Biochemist: How does a nanobody grip a mostly helical surface where glutamates sit right beside leucines and isoleucines? It has to cover the hydrophobic side chains without burying a charge unpaired. The target is a DUF4160 domain-containing protein from Cyanobacteriota, possibly just one domain of it.

Target: MVKVAAFSVAGLTLSFRSRDHPPPHFHVHKLGWWEIRVFIDATVAENKLSYAYKFPKSLPRNFRGLTSDEERLLLIRVLEYREILLAEWMQKVCPSEDVQ

Starting nanobody: QVQLVESGGGLVQAGGSLRLSCAASGFTISTRLMRWYRQAPGKEREWVAAIDAGTGRTYYADSVKGRFTISRDNAKNTVYLQMNSLKPEDTAVYYCNVLIVDSDAEIYLYWGQGTQVTVSA

Backbone model:
Amino acid sequence: MVKVAAFSVAGLTLSFRSRDHPPPHFHVHKLGWWEIRVFIDATVAENKLSYAYKFPKSLPRNFRGLTSDEERLLLIRVLEYREILLAEWMQKVCPSEDVQ
Amino acid sequence: QVQLVESGGGLVQAGGSLRLSCAASGFTISTRLMRWYRQAPGKEREWVAAIDAGTGRTYYADSVKGRFTISRDNAKNTVYLQMNSLKPEDTAVYYCNVLIVDSDAEIYLYWGQGTQVTVSA
Repeated sequence: MVKVAAFSVAGLTLSFRSRDHPPPHFHVHKLGWWEIRVFIDATVAENKLSYAYKFPKSLPRNFRGLTSDEERLLLIRVLEYREILLAEWMQKVCPSEDVQ
Repeated sequence: QVQLVESGGGLVQAGGSLRLSCAASGFTISTRLMRWYRQAPGKEREWVAAIDAGTGRTYYADSVKGRFTISRDNAKNTVYLQMNSLKPEDTAVYYCNVLIVDSDAEIYLYWGQGTQVTVSA
């Protein structure tokens, strides 16, 4: 995992995987709560945060996903930093073939 | 009233330099990511450089790294793009841009009118 350099958000860990699947995305981890993948180009195209939770099997008993404030903040940051995020993806991530 | 006004474009020979300015009004530039884009004839608009809010961390497209420098003067509310070692492929209209979130949480994207840069061989 390589830290996202484009921006930071207090209380969240933002990272790229050094090998990952296209389309370009980054991972956001709220320690002890959740992890998501955020899809950069889809977020911009939809003007709405495009993300998927990264849970292996089932949700935690007291699962609380992204708040509306967190979702909005991430949306604004992706819209602002799109090109910087894409440049980082191209530099730091080796696209992997989809292996099921 | 958010406005962005670019200036400083012109005709220059390859290897020359130009400094572009983006004068902003209606918001404080140090509170937002300020961005430069360019558009060459017949091509899509492409990102060039950005300067971050707060401490002013800078970012560059690979095609301009080492040749262009983005900076700002917060007292003049103005962003600059110093362009050195200019090449004919840098010929484009240069735009500055900002994304603003207003008090009603609406998202607005503002562009300046652009300034023409022409680099002759």

Structural biologist: The structures and outcomes here are all computed, so each verdict reflects a modelled interface rather than an assay. Numbering runs sequentially along each chain, without an antibody scheme. Edited residues are always the nanobody's, and the partners they touch are the target's. Each step is built on the best design so far and compared with it, and its edits are dropped unless I say they stay.

Biochemist: The first step is R35→K/D52→N. In CDR1, R35 forms a salt bridge with E83 and hydrogen-bonds to the E80 backbone. In CDR2, D52 packs against Y81 and hydrogen-bonds to it.

Structural biologist: This ranks far better, and both edits stay. K35 keeps both polar interactions and also packs on E80, while N52 only grazes Y81. Lysine may fit more snugly, or removing an acid near the target's glutamates may help.

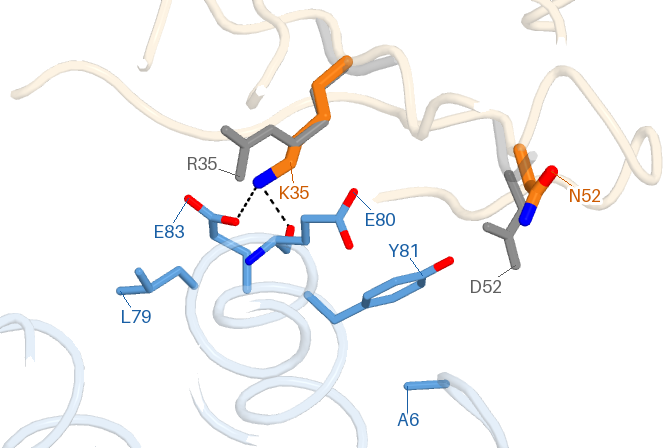
R35→K/D52→N near the target's E80, Y81 and E83, with old side chains gray, new ones orange and target residues blue. Throughout, dashed lines are the polar contacts of just the one model drawn; only those that persist from model to model count as bonds in the text.

Biochemist: What about K35→E/Y59→L? K35 pairs with E83, and Y59 in CDR2 bonds to the A6 backbone and lies against A6, Y81 and I84.

Structural biologist: Computed binding goes down sharply, and no reliable pose emerges. A glutamate facing E83 would probably be repelled, though losing the tyrosine could matter too.

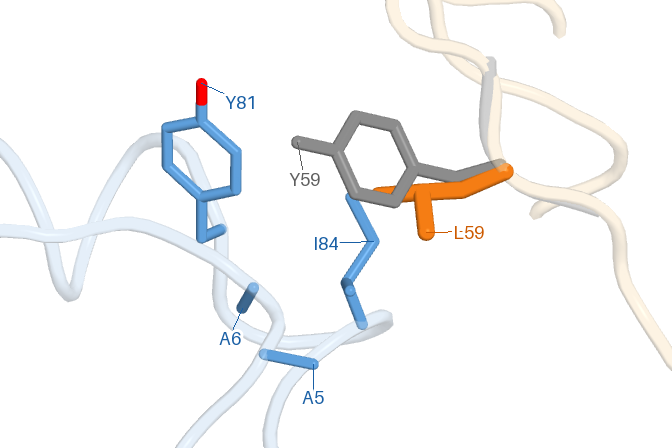
Y59→L laid onto the earlier pose, with the target's A6, Y81 and I84.

Biochemist: In CDR3, take L99→K/V101→Y/I107→M. L99 rests on L79 and E80, V101 on I76, and I107 on R72, I76 and L79.

Structural biologist: The predicted effect is strongly negative. K99 bonds to the L79 backbone and Y101 spreads across I76, L79 and E80, but M107 has no lasting contact, and the nanobody's A105 loses its backbone bond to R72. The compact aliphatic set probably fits this patch more closely.

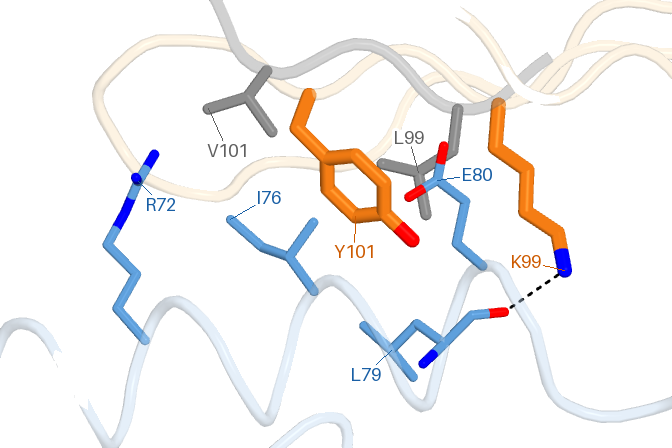
V101→Y and L99→K with the target's R72, I76, L79 and E80.

Biochemist: And L33→W/N52→V? L33 in CDR1 sits against E80 and Y81, while N52 just brushes Y81.

Structural biologist: It ranks far worse. W33 also reaches I84, but V52 makes no consistent contact, and the nanobody's Y37, W47 and R57 each lose an interaction. The bulky indole may prop the surfaces apart.

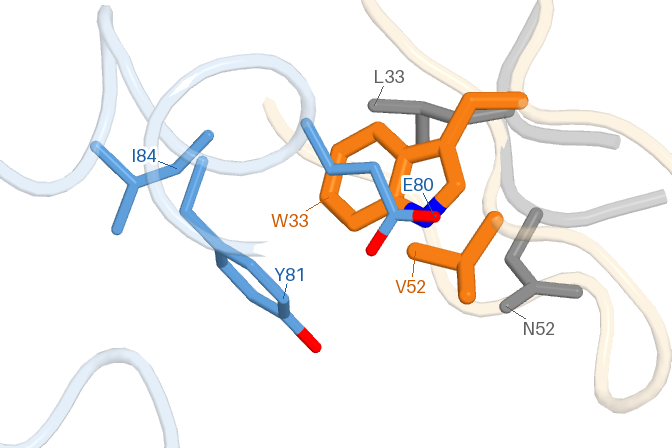
L33→W/N52→V with the target's E80, Y81 and I84, the old binder laid onto the new pose.

Biochemist: Y59→H/L99→S changes the tyrosine at A6, Y81 and I84 and the leucine on L79 and E80.

Structural biologist: That is expected to be a weaker binder. H59 still meets A6 and I84 but lacks the backbone bond, and S99 scarcely reaches E80. Contacts appear elsewhere, but CDR3 loses contacts with R72. Both smaller side chains probably cover less of the target.

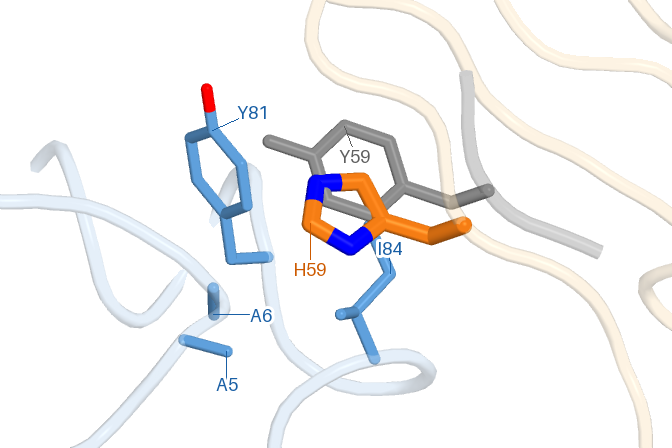
Y59→H with the target's A6, Y81 and I84.

Biochemist: Then L33→N/A53→Y/I107→Q. L33 touches E80 and Y81, A53 in CDR2 has no regular partner, and I107 lies on R72, I76 and L79.

Structural biologist: Computed binding goes up, and all three edits stay. The pose shifts. N33 bonds to the E80 backbone, which K35 releases, and packs on Y81 and I84. Q107 bonds to the target's N47 while still touching L79, and Y53 skims Y81. The nanobody's R32 also gains a salt bridge with E80. This polar network plausibly helps, though no single edit can be credited.

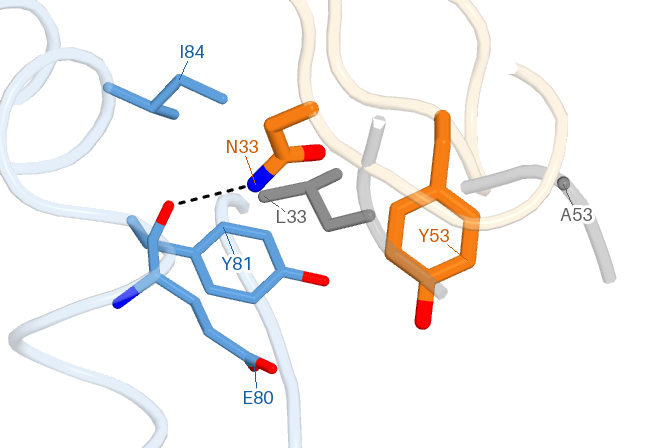
L33→N and A53→Y with the target's E80, Y81 and I84.

Biochemist: What does N33→H/A105→M do? N33 holds the E80 backbone, and A105 in CDR3 now nestles against L75 and I76.

Structural biologist: It is predicted to impair binding severely, leaving no trustworthy pose. Both replacements are larger, so crowding is possible at either site.

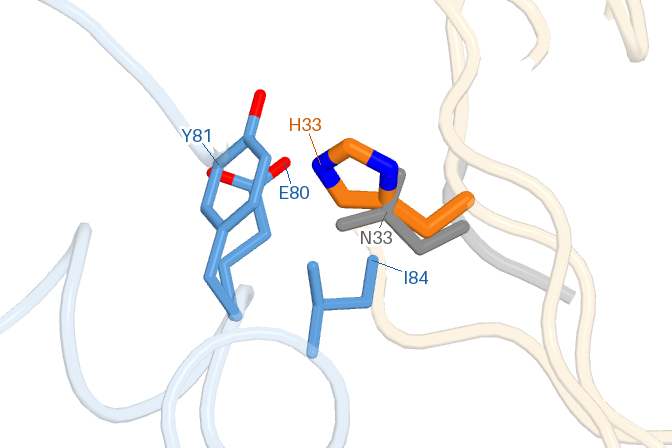
N33→H with the target's E80, Y81 and I84.

Biochemist: N33→L/Q107→V replaces the amides that bond to the E80 backbone and to the target's N47.

Structural biologist: The design ranks far worse. The pose moves, with L33 on E80, Y81 and I84, and V107 on I76. K35 regains the E80 backbone, but the nanobody's R32 loses its salt bridge. Hydrophobic contact apparently cannot make up for those polar links.

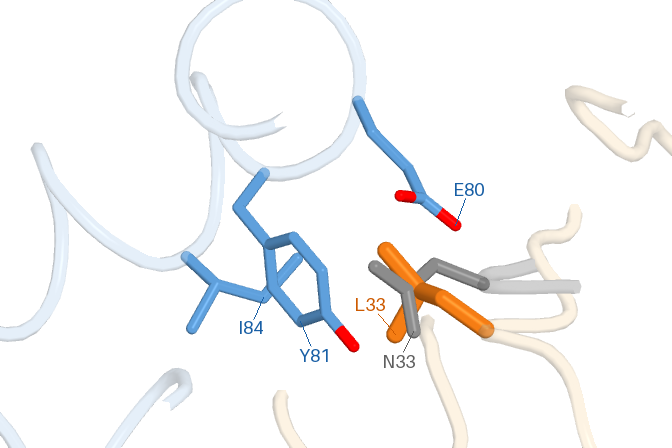
N33→L with the target's E80, Y81 and I84.

Biochemist: Suppose it is N33→L/V101→I. N33 has its E80 bond, and V101 touches I76, L79 and E80.

Structural biologist: The predicted effect is strongly negative. I101 keeps I76 and L79, and L33 packs as in the previous step. The R32 salt bridge disappears again, even with Q107 present, which suggests that N33 supports it.

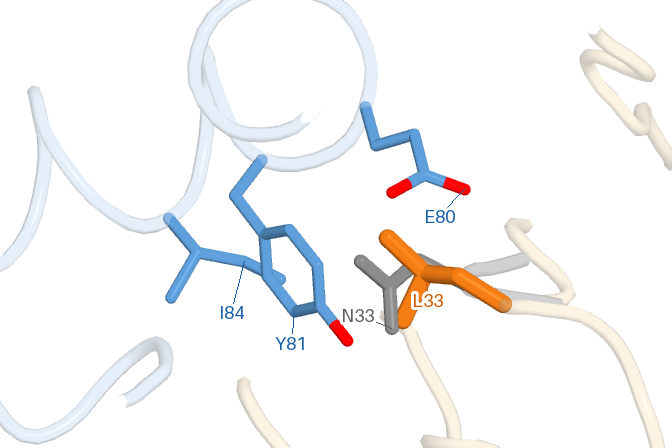
N33→L beside the target's E80, Y81 and I84.

Biochemist: How about N33→D/L99→Y, at the E80 backbone bond and the leucine covering L79?

Structural biologist: Computed binding falls steeply, with no dependable pose. Aspartate matches asparagine in size, but lacks its side-chain hydrogen-bond donor and brings negative charge toward E80. Tyrosine may also be too large at 99.

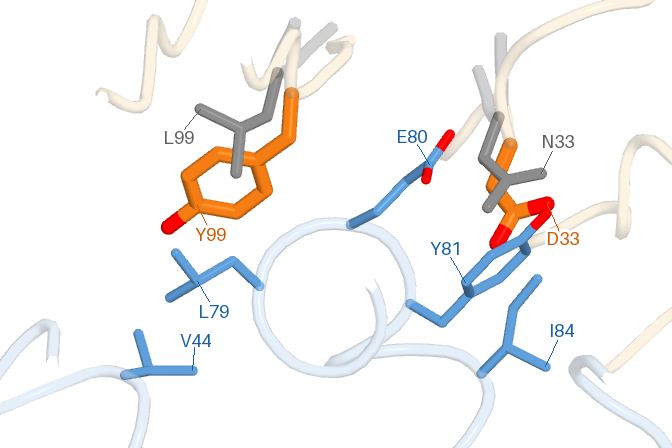
N33→D/L99→Y with the target's L79, E80, Y81 and I84.

Biochemist: Now N33→L/N52→W. N33 bonds to the E80 backbone, while N52 in this pose bonds to the A6 backbone and touches I84.

Structural biologist: Expect a much weaker binder, with no settled pose. Losing both amides probably costs both backbone bonds, and tryptophan may not fit.

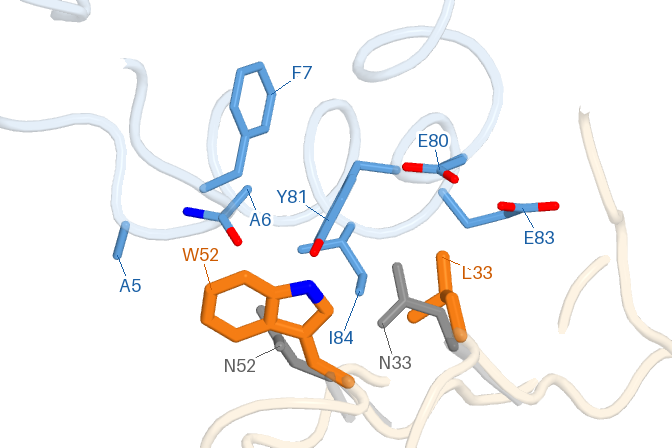
N33→L/N52→W laid onto the earlier pose, with the target's A6, E80, Y81 and I84.

Biochemist: Consider K35→R/S103→L/Q107→H. K35 pairs with E83, S103 in CDR3 grazes R72 and I76, and Q107 meets the target's N47 and L79.

Structural biologist: It ranks far worse. R35 and H107 reproduce the old contacts and L103 brushes R72, so the local contacts explain little. Elsewhere, the nanobody's R32 loses its salt bridge, and Y37 and W47 lose packing, perhaps because the interface is subtly displaced.

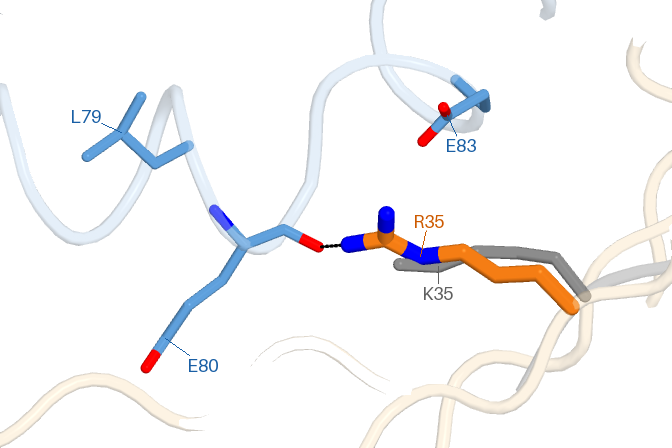
K35→R with the target's L79, E80 and E83.

Biochemist: And Y59→F/A105→K? Y59 now lies along I84, A87 and E88 and hydrogen-bonds to E88. A105 sits against L75 and I76.

Structural biologist: The pair is predicted to impair binding greatly, and the pose is uncertain. Phenylalanine lacks the hydroxyl for E88, and lysine puts a long, charged chain at a hydrophobic spot. Either could be responsible.

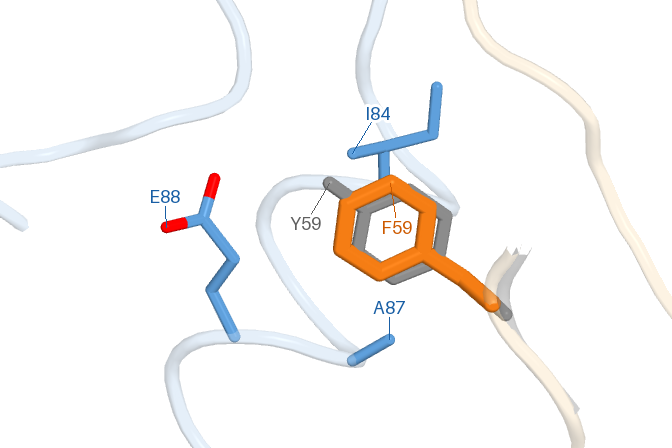
Y59→F with the target's I84, A87 and E88.

Biochemist: Y59→R/L99→F alters that same tyrosine by E88 and the leucine on L79.

Structural biologist: Computed binding drops a long way, without a credible pose. Arginine could in principle pair with E88, but may not replace the ring's packing, and phenylalanine may crowd L79.

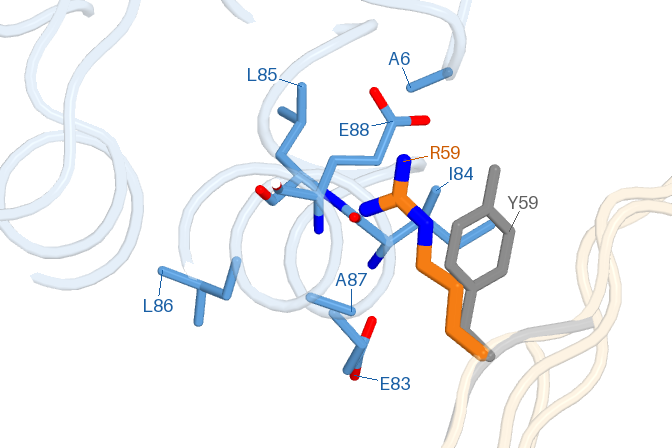
Y59→R laid onto the earlier pose, with the target's I84, A87 and E88.

Biochemist: What of Y59→W/S103→D? Y59 spans I84, A87 and E88, and S103 is only lightly in touch with R72 and I76.

Structural biologist: This ranks far worse, and the prediction settles on no clear pose. Tryptophan is aromatic but differently shaped, and the extra acid may be unwelcome near a glutamate-rich site.

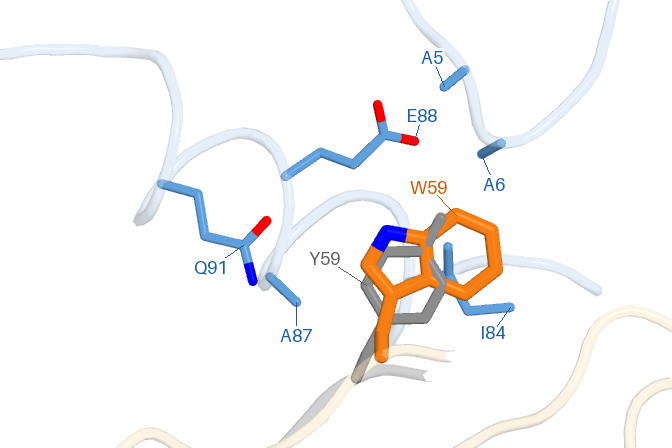
Y59→W with the target's I84, A87 and E88.

Biochemist: D102→T/D104→S changes two CDR3 aspartates that just skim I76 and R72, respectively.

Structural biologist: The predicted effect is positive, and both edits stay. T102 and S104 touch the same residues just as lightly, so contacts don't explain it. Shedding two negative charges may suit the acidic surface, or the loop's conformation may benefit.

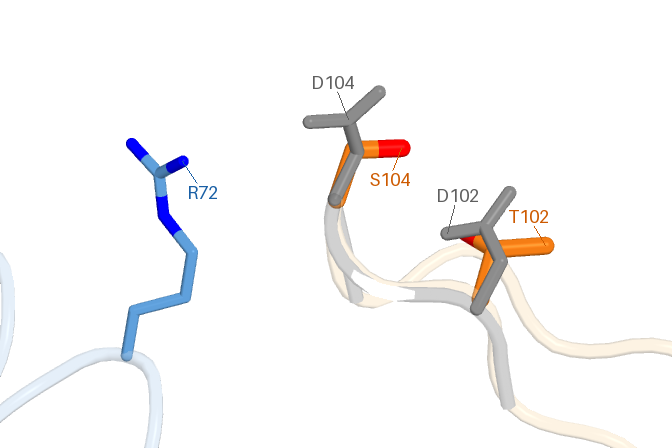
D102→T/D104→S with the target's R72.

Biochemist: In CDR2, take I51→L/T58→P. I51 hardly reaches I84, and T58 has no stable partner.

Structural biologist: It ranks about the same, so the best design so far is unchanged. L51 still grazes I84 and P58 makes no lasting contact, which fits both lying outside the core of the interface.

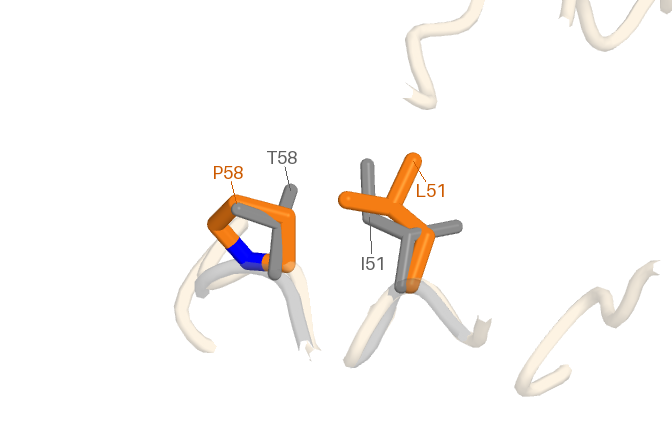
I51→L/T58→P, with no target residue near enough to draw.

Biochemist: And A50→Q/Y53→R? A50 in CDR2 packs against I84, and Y53 brushes Y81.

Structural biologist: This is expected to be a far weaker binder, with no convincing pose. Glutamine may not fit where a methyl group meets I84, although the arginine could contribute.

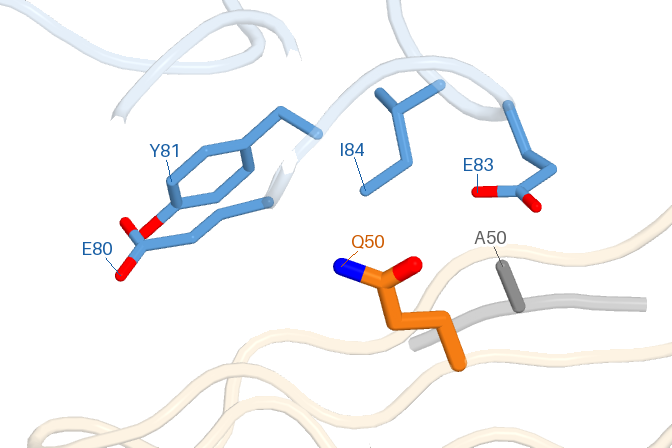
A50→Q with the target's E80, Y81, E83 and I84.

Biochemist: What happens with K35→H/T102→Y? K35 lies against E83, and T102 grazes I76.

Structural biologist: Computed binding goes down heavily. H35 still touches E83, but Y102 finds no steady partner and the pose shifts. The nanobody's R32 and N33 lose their links to E80, and A105 leaves L75. A shorter, mostly neutral histidine may be a poor substitute for lysine here.

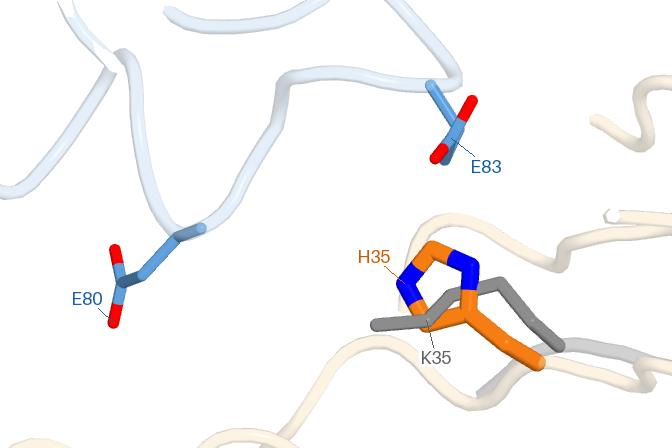
K35→H with the target's E80 and E83.

Biochemist: Which design comes out best overall?

Structural biologist: The one carrying L33→N/R35→K/D52→N/A53→Y/D102→T/D104→S/I107→Q. It ranks far better than the start, and its predicted interface is confident.

Final nanobody: QVQLVESGGGLVQAGGSLRLSCAASGFTISTRNMKWYRQAPGKEREWVAAINYGTGRTYYADSVKGRFTISRDNAKNTVYLQMNSLKPEDTAVYYCNVLIVTSSAEQYLYWGQGTQVTVSA

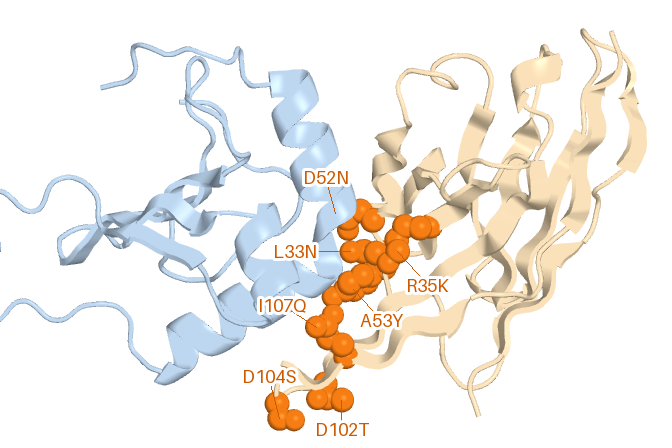
The final complex, with the target pale blue, the nanobody pale orange and side chains that differ from the start as orange spheres.

Biochemist: So what does this target want from a binder?

Structural biologist: The predictions favor positive or polar partners for its glutamates: the nanobody's R32 at E80, K35 and framework Y37 at E83, and Y59 at E88, with its ring over I84 and A87. They favor neutral amides at 33, 52 and 107, bonding to the target's E80 backbone, A6 backbone and N47. For hydrophobic packing, they favor compact side chains, with A50 on I84 and L99, V101 and A105 over the target's L75, I76 and L79, while framework W47 covers E83 and A87.

They disfavor acids at 33 and 35 and around 102 to 104, extra bulk at 33, 50, 52, 99 and 105, and replacing Y59. Since the edits always come in groups, these preferences for individual positions remain inferences.